The target is a phage antirepressor N-terminal domain-containing protein from Enterobacterales, possibly just one domain of it.

Target sequence: MTSLAIANRTINVPFYGNSLFVVEHSGEAYTPMKPIVEGMGLDWKSQFNKLKSRFNTCVVEITMQLPGDNQRRSVVCMALRKLAGWLHTISPNKVRPEIRDNVIRYQEECDDVLYEYWTKGETKRDSKQRKSTATQLIPLRQTAERLITTGLGKIYPDIWKLVHQRFDIEHIHQLEPVQIGEAVEYLNALEGEYLAKETKVAEVRPQFTDEELCSLCWLWNASEYMRERIERVYPALKTLNSDFAGSFYSMAFEYKRTLNIARNLLIRETIDKTPHPSDLRDANWRNVLKRLRE

Starting binder: GMTKEEALKEIEEIFKELLEEAKELLKKFKESSNREEIREAVINSLMARIAFMKIVILVLKFDGNGKSAKRFEELFEELMEIYKEVKS

Co-folded model of the target and the binder:
């Protein structure tokens, strides 16, 4: 699939002063980032590197024709619901002076307005009563931004949706001032659970879920089982003058090292996994870890 | 050293060993109080054996040793019946 969704709409974003070009991709709203970054007076190369490093799960390249361009090109786009997290990483001192106060104000507000506008049509701002100021919401926005950039966003790709569901709201400005502290505590509790799982990992490394690791262990097991039988059958195939005898020899002995490397990696990545000895949900783990560790 | 007859016997013994392993897997599956929790693991273990036997049978047929393949196909069919029983 070409993954082309050509946007035919724009949205008004208070801090930017211009409408954003929006495209639908995989059921989600995305916006080209280069026009935003350059329109704010920021360096695209620096921001592109940040997007790829901190927001990798929030960006995609979409082939499209931008307004004023007669060519289709691959464009780096960010999920609209994640734009606030990126914006919170921006130093106001580095943006154009004309929009600096707007950027500061927007950093104090949730970008839920943009998400609601796209997903529910035009937001009827008059229909939702504001119960808190942007200044009162600073602690909540700072907490959410920090979680988005520290990896919790990989587990909960829509941190603001968690807050909305917990407090039965559509926008964070509907939180009463006392609820803002409660929302911060709720997010901190989620972070605490995440950090407890992460403290055994000292560095940024790719993380597999337990289910993914279990599947990889079974892949290793099946491969080693087959490799061993290929090795056992090879002498017979050689005796039978099989055209495949050479291929079987190569598979048996060349893959031995490759599978040992994979095994040692999987042993390392599962060293702290202790499946419950009698929990039925852990039976798959118990079986494969026994084979891996033998 | 090894004759063609001896080579075919060695392949047959490997197949018999895989089939006995599959029979033991089926026994453990039938005796388990948590069949649904172990079904995937048992199926995965059977699939490795199925793939190996099928590949060797195809190699033997391709190489012109197809006259000898009937016995191996019989053992493979027994393995497939075990697989079907676990999958059902």
């Amino acid at each position: 699939m070409t993954s082309l969704a050509i946007a035919n709409r724009t949205i008004n974003v208070p801090f930017y002063g211009n409408s954003l070009f929006v495209v639908e991709h995989s059921g989600e709203a995305y916006t080209p980032m280069k026009p935003i970054v350059e329109g704010m007076g920021l360096d695209w190369k620096s921001q592109f590197n940040k997007l790829k490093s901190r927001f990798n799960t929030c960006v995609v390249e979409i082939t499209m024709q931008l307004p004023g361009d007669n060519q289709r090109r691959s464009v780096v786009c960010m999920a609209l619901r994640k734009l606030a997290g990126w914006l919170h990483t921006i130093s106001p001192n580095k943006v154009r002076p004309e929009i600096r106060d707007n950027v500061i104000r927007y950093q104090e507000e949730c970008d839920d307005v943009l998400y609601e506008y796209w997903t529910k049509g035009e937001t009827k701002r008059d229909s939702k009563q504001r119960k808190s100021t942007a200044t009162q919401l600073i602690p909540l926005r700072q907490t959410a931004e920090r979680l988005i950039t520290t990896g919790l966003g990989k587990i909960y790709p829509d941190i603001w949706k968690l807050v909305h569901q917990r407090f039965d709201i559509e926008h964070i400005h509907q939180l009463e001032p006392v609820q803002i502290g409660e929302a911060v505590e709720y997010l901190n509790a989620l972070e605490g659970e995440y950090l407890a799982k992460e403290t055994k990992v000292a560095e940024v490394r790719p993380q597999f879920t337990d289910e993914e690791l279990c599947s990889l262990c079974w892949l290793w097991n099946a491969s080693e089982y087959m490799r061993e039988r290929i090795e056992r059958v090879y002498p017979a195939l050689k005796t039978l003058n099989s055209d495949f005898a050479g291929s079987f020899y190569s598979m048996a002995f060349e893959y031995k090292r490759t599978l040992n490397i994979a095994r040692n990696l999987l042993i390392r990545e599962t060293i702290d996994k202790t499946p419950h000895p009698s929990d039925l949900r852990d039976a798959n783990w118990r079986n494969v870890l026994k084979r891996l560790r033998e | 050293g090894m004759t063609k007859e001896e080579a075919l016997k060695e392949i047959e013994e490997i197949f018999k060993e895989l089939l006995e392993e599959a029979k033991e897997l089926l026994k453990k599956f039938k005796e388990s109080s948590n069949r649904e929790e172990i079904r995937e693991a048992v199926i995965n273990s059977l699939m490795a054996r199925i793939a190996f036997m099928k590949i060797v049978i195809l190699v033997l047929k391709f190489d012109g040793n197809g006259k000898s393949a009937k016995r191996f196909e019989e053992l493979f069919e027994e393995l497939m019946e075990i697989y079907k029983e676990v999958k059902s």

Every structure and outcome here is a computed view of the interface, and none comes from a laboratory measurement.

Does the binder lose or gain affinity with Glu40→Asp and Phe52→His? Both sit in its second helix, where Glu40 grazes target Asn284 and Phe52 rests against target Arg229, Ile230 and Val233. It is predicted to lose a great deal, and no reliable pose emerges. Polar histidine may suit that greasy patch poorly, though the two mutations are not tested separately.

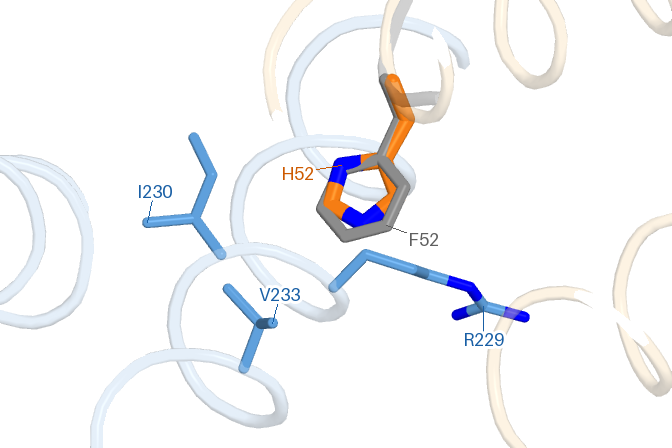
Phe52→His is overlaid on the parent pose near target Arg229, Ile230 and Val233, with the old side chain gray, the new one orange and target residues blue. Here and below, any dashes link polar atoms that lie close in one sampled model; only those that persist from model to model count as bonds in the text.

What follows from Arg49→Phe and Asp63→Glu, in the same helix? Arg49 lies against target Tyr225 and hydrogen-bonds to it, while Asp63 bonds to target Ser242 and the backbone of Asp243. Predicted binding is reduced. Phe49 keeps the packing without the bond, Glu63 keeps its bonds and adds target Phe244, and binder Val59 loses target Leu237. The bulkier side chains may unsettle the helix's fit.

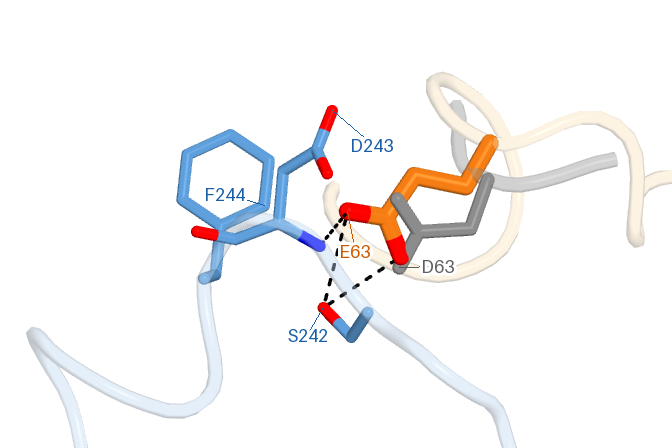
Asp63→Glu is shown with target Ser242, Asp243 and Phe244.

Would Glu37→Lys with Val59→Phe bind more tightly or more loosely? In the second helix, Glu37 touches target Leu280, and Val59 nestles among target Leu237, Phe244 and Phe248. The prediction is far more loosely, with no dependable placement of the binder. Phenylalanine may overfill the space, or lysine may be repelled by target Arg286.

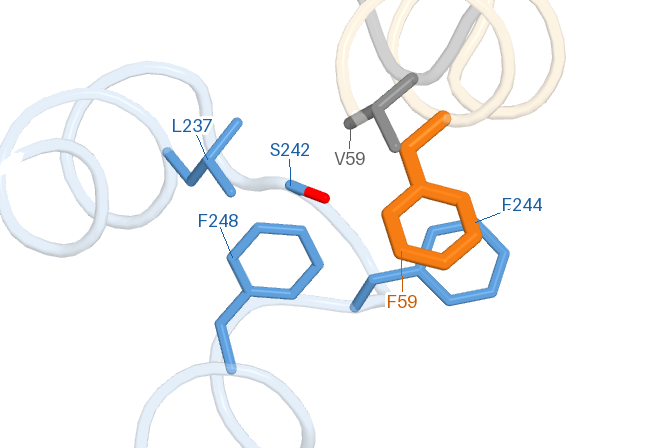
Val59→Phe is shown with target Leu237, Ser242, Phe244 and Phe248.

Is a candidate with Ile14→Trp and Leu18→Phe worth synthesizing for tighter binding? In the first helix, Ile14 meets target Arg232 and Val233, and Leu18 meets target Arg229. No, it is expected to bind much worse, and its pose is uncertain. Two large rings probably need more room than this face offers.

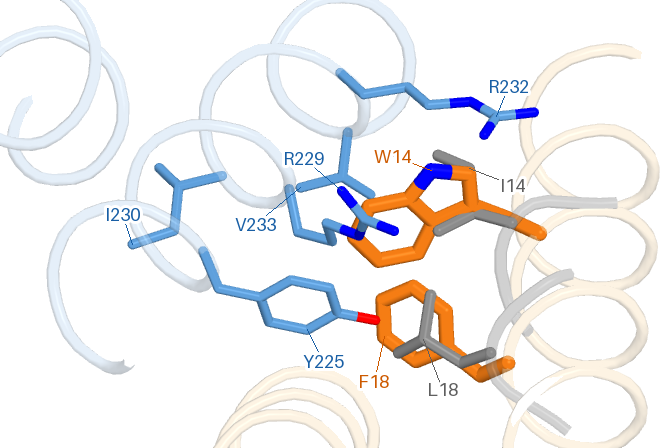
Ile14→Trp and Leu18→Phe are shown with target Tyr225, Arg229, Ile230, Arg232 and Val233.

Is binding better after Ala51→Gly and Asn65→Tyr, or not? Ala51, in the second helix, brushes target Met226, and loop residue Asn65 brushes target Leu240. Predicted binding is about the same. Gly51 has no lasting contact, while Tyr65 leans on Leu240 and bonds to its backbone. That gain may be minor, or offset by glycine's tendency to loosen helices.

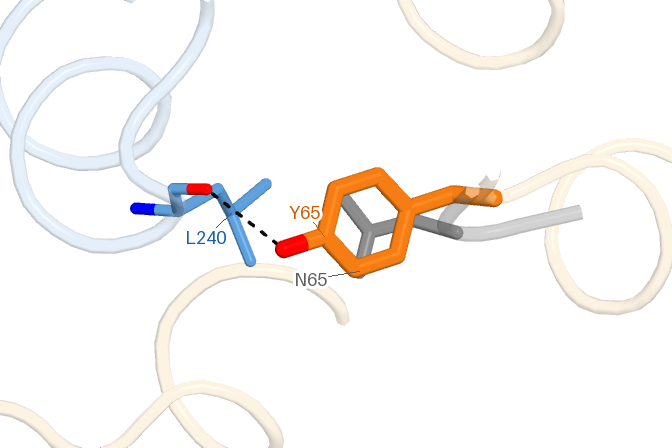
Asn65→Tyr is shown with target Leu240.

Do Met2→Thr and Ile11→Phe reduce binding? Met2, in the opening loop, covers target Ala236 and Thr239, and Ile11, in the first helix, contacts target Val233 and Ala236. Yes, the prediction is weaker. Thr2 lets go, and although Phe11 adds target Leu237 and Leu240, binder Val59 and Leu8 lose those respective partners. The ring seems to displace its neighbours.

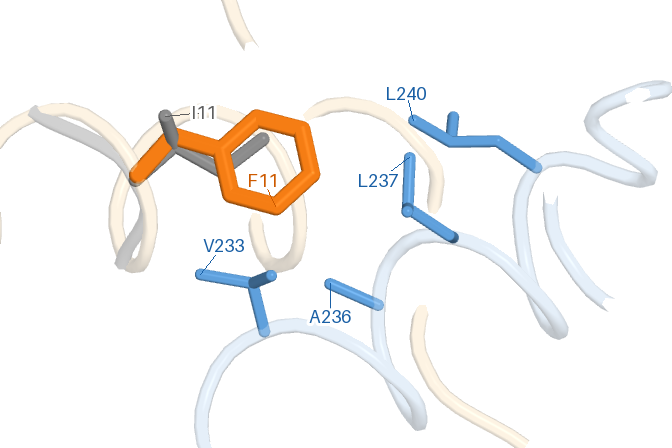
Ile11→Phe is shown near target Val233, Ala236, Leu237 and Leu240, with the parent binder overlaid on the new pose.

Is affinity lost or gained with Ile11→Tyr and Ser45→Glu? Ile11 again starts against target Val233 and Ala236, and Ser45, in the second helix, hydrogen-bonds to target Arg291. Affinity is predicted to fall. Glu45 touches target Trp218 and forms a salt bridge with Arg291. Tyr11 reaches target Leu240 and Leu237, bonding to the latter's backbone, but binder Val59 again loses Leu237. The repetition suggests that rings crowd position 11.

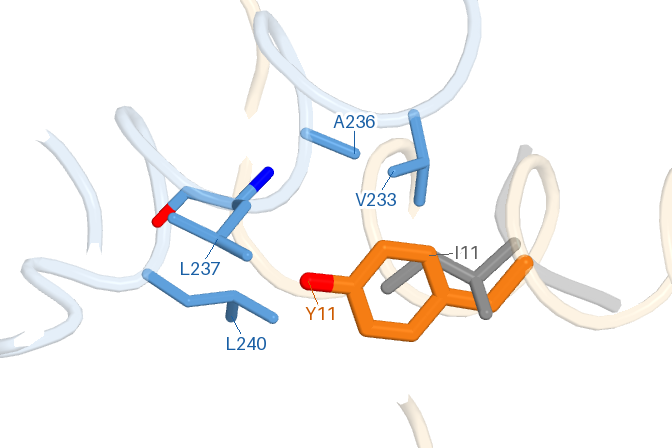
Ile11→Tyr is shown with target Val233, Ala236, Leu237 and Leu240.

What do Asn34→Glu and Ala41→Ser mean for binding? Asn34, in the loop before the second helix, touches target Leu280, and Ala41, within that helix, touches target Trp218. Predicted binding is enhanced, and this candidate becomes the parent sequence. Both contacts survive, Glu34 forms a salt bridge with target Arg286, and Ser41 and the backbone of binder Glu37 bond to target Asn284. Together the mutations seem to supply partners for this polar patch.

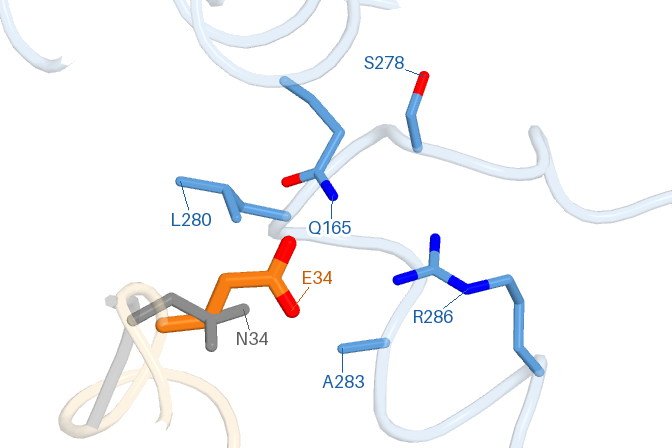
Asn34→Glu is shown near target Gln165, Ser278, Leu280, Ala283 and Arg286, with the parent binder overlaid on the new pose.

Do Ser45→Asp and Asn65→Phe tighten or loosen the hold? Ser45 bonds to target Arg291, and Asn65 only skims target Leu240. The modelled hold is far tighter, so both are carried into the parent sequence. Asp45 makes a salt bridge with Arg291 and a hydrogen bond to target Asn221, while Phe65 settles against Leu240. The earlier ring at 65 brought no net gain, which hints that the short acid matters more, but neither mutation is isolated.

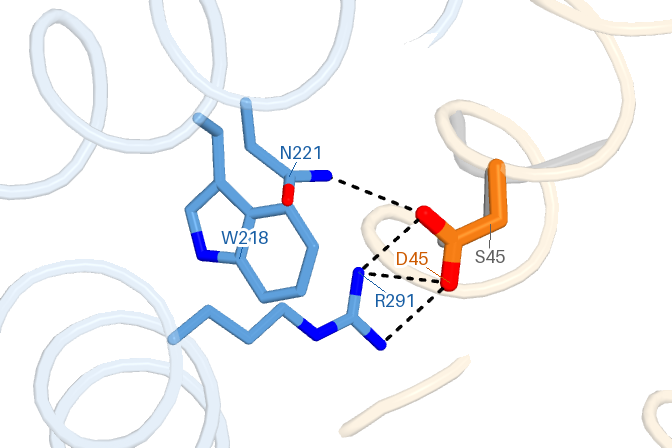
Ser45→Asp is shown with target Trp218, Asn221 and Arg291.

Would Ala48→Pro with Ile55→Leu be worth making? In the second helix, Ala48 now contacts target Ala222, and Ile55 contacts target Phe248. Probably not, as predicted binding hardly moves. Pro48 adds target Tyr225, Leu55 keeps Phe248, and binder Ser41 trades its bond to target Asn284 for one to Asn287. Contacts seem to shift without improving overall.

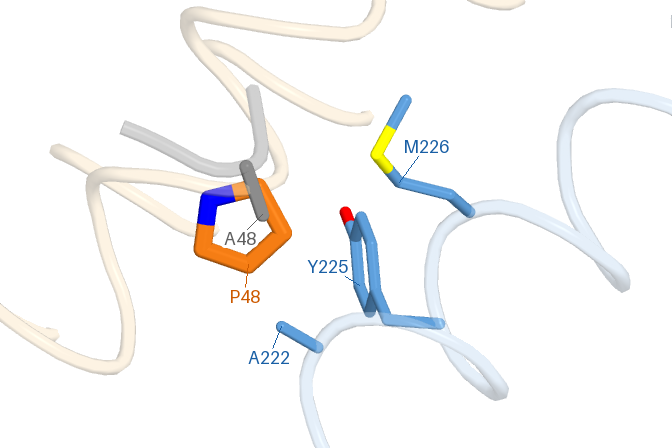
Ala48→Pro is shown with target Ala222, Tyr225 and Met226.

Is binding any better when Ala48→Pro comes with Ala22→Gly? Ala48 starts against target Ala222, and Ala22, in the first helix, has no regular target partner. No, the computed result is much the same. Gly22 stays out of contact and Pro48 adds target Tyr225 and Met226, but binder Glu34 loses its salt bridge. Proline's extra packing may be balanced by strain in the helix.

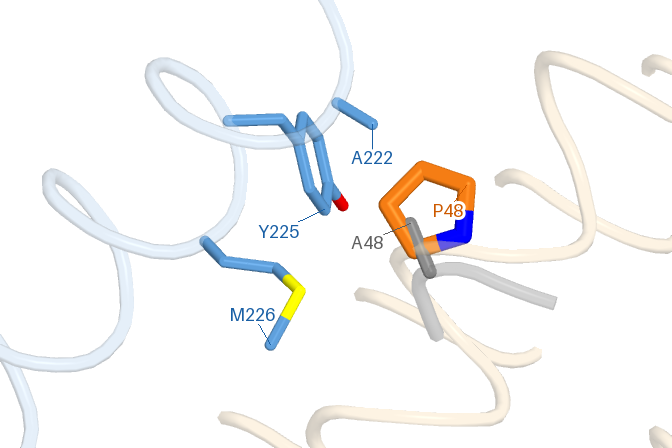
Ala48→Pro is drawn beside target Ala222, Tyr225 and Met226.

Do Glu13→Asn and Phe62→Leu weaken binding? Glu13, in the first helix, makes no persistent target contact, while Phe62, in the second, lies against target Phe244. No, predicted binding holds, without displacing the parent sequence. Asn13 remains free and Leu62 still meets Phe244, now joined by binder Asp63. A nonpolar side chain apparently suffices at 62.

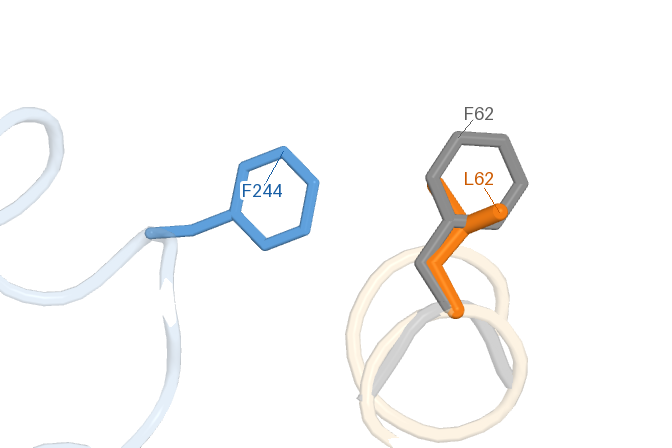
Phe62→Leu is shown with target Phe244.

Is there a loss or a gain from Arg49→Leu and Leu60→Val, both in the second helix? Arg49 packs and bonds with target Tyr225, and Leu60 scarcely reaches target Leu240. Neither is predicted. Val60 drops out of contact, Leu49 keeps only the packing, and binder Glu37 gains a salt bridge with target Arg286. The bond from Arg49 looks dispensable, so its loss alone probably does not explain the earlier decline with Phe49.

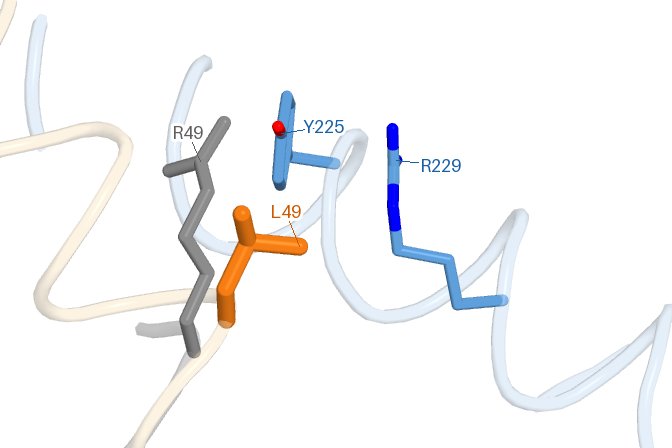
Arg49→Leu is shown with target Tyr225 and Arg229.

What is the consequence of Leu18→Tyr and Glu37→Asp? Leu18 rests on target Arg229, while Glu37 rests on target Leu280 and bonds through its backbone to target Asn284. Predicted binding is greatly reduced. Tyr18 keeps Arg229, but Asp37 only grazes target Leu280 and Ala283, and binder Glu34 loses both. Binder Glu21 loses its bond to target Tyr225, and binder Arg49 nears the like-charged Arg229. The ring and the shorter acid may each disturb the fit.

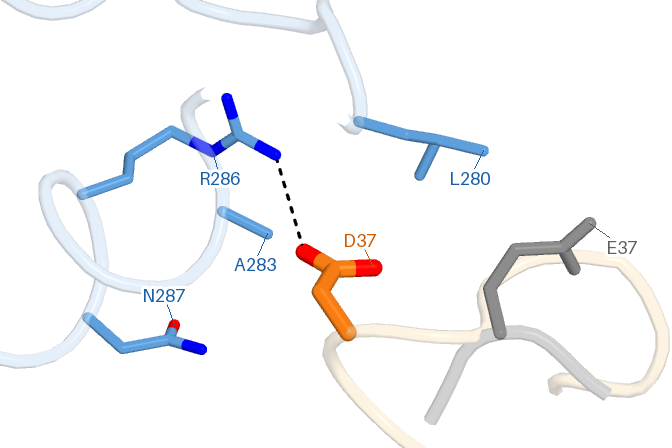
Glu37→Asp is shown near target Leu280, Ala283, Arg286 and Asn287, with the parent binder overlaid on the new pose.

The best design overall carries Asn34→Glu, Ala41→Ser, Ser45→Asp and Asn65→Phe. It is predicted to bind far better than the start, with a confidently modelled interface.

Final binder: GMTKEEALKEIEEIFKELLEEAKELLKKFKESSEREEIRESVINDLMARIAFMKIVILVLKFDGFGKSAKRFEELFEELMEIYKEVKS

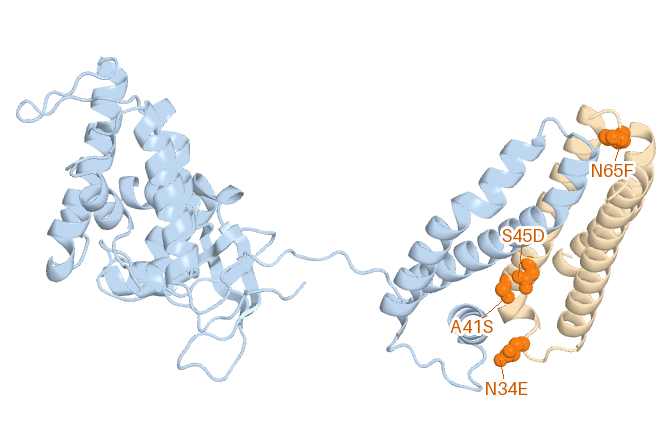
The final complex is shown with the target pale blue, the binder pale orange and the changed side chains as orange spheres.

So what does this target want? The predictions favor a snug nonpolar face against its stretch from Arg229 to Phe248, with aliphatic side chains at binder positions 11, 14, 18 and 59, phenylalanine at 52, and either phenylalanine or leucine at 62. A ring fits at loop position 65, against target Leu240.

Around that face they favor matched polar partners: binder Glu34 for target Arg286, Ser41 for target Asn284, and Asp45 for target Arg291 and Asn221. Binder Glu17 and Glu21 keep their salt bridges to target Arg232 and Arg229, and Glu37 keeps its hold on target Leu280.

Because mutations come in pairs, individual blame is tentative, but the predictions argue against rings at binder positions 11, 14, 18 and 59, histidine at 52, and reversing the charge of Glu37 or shortening it.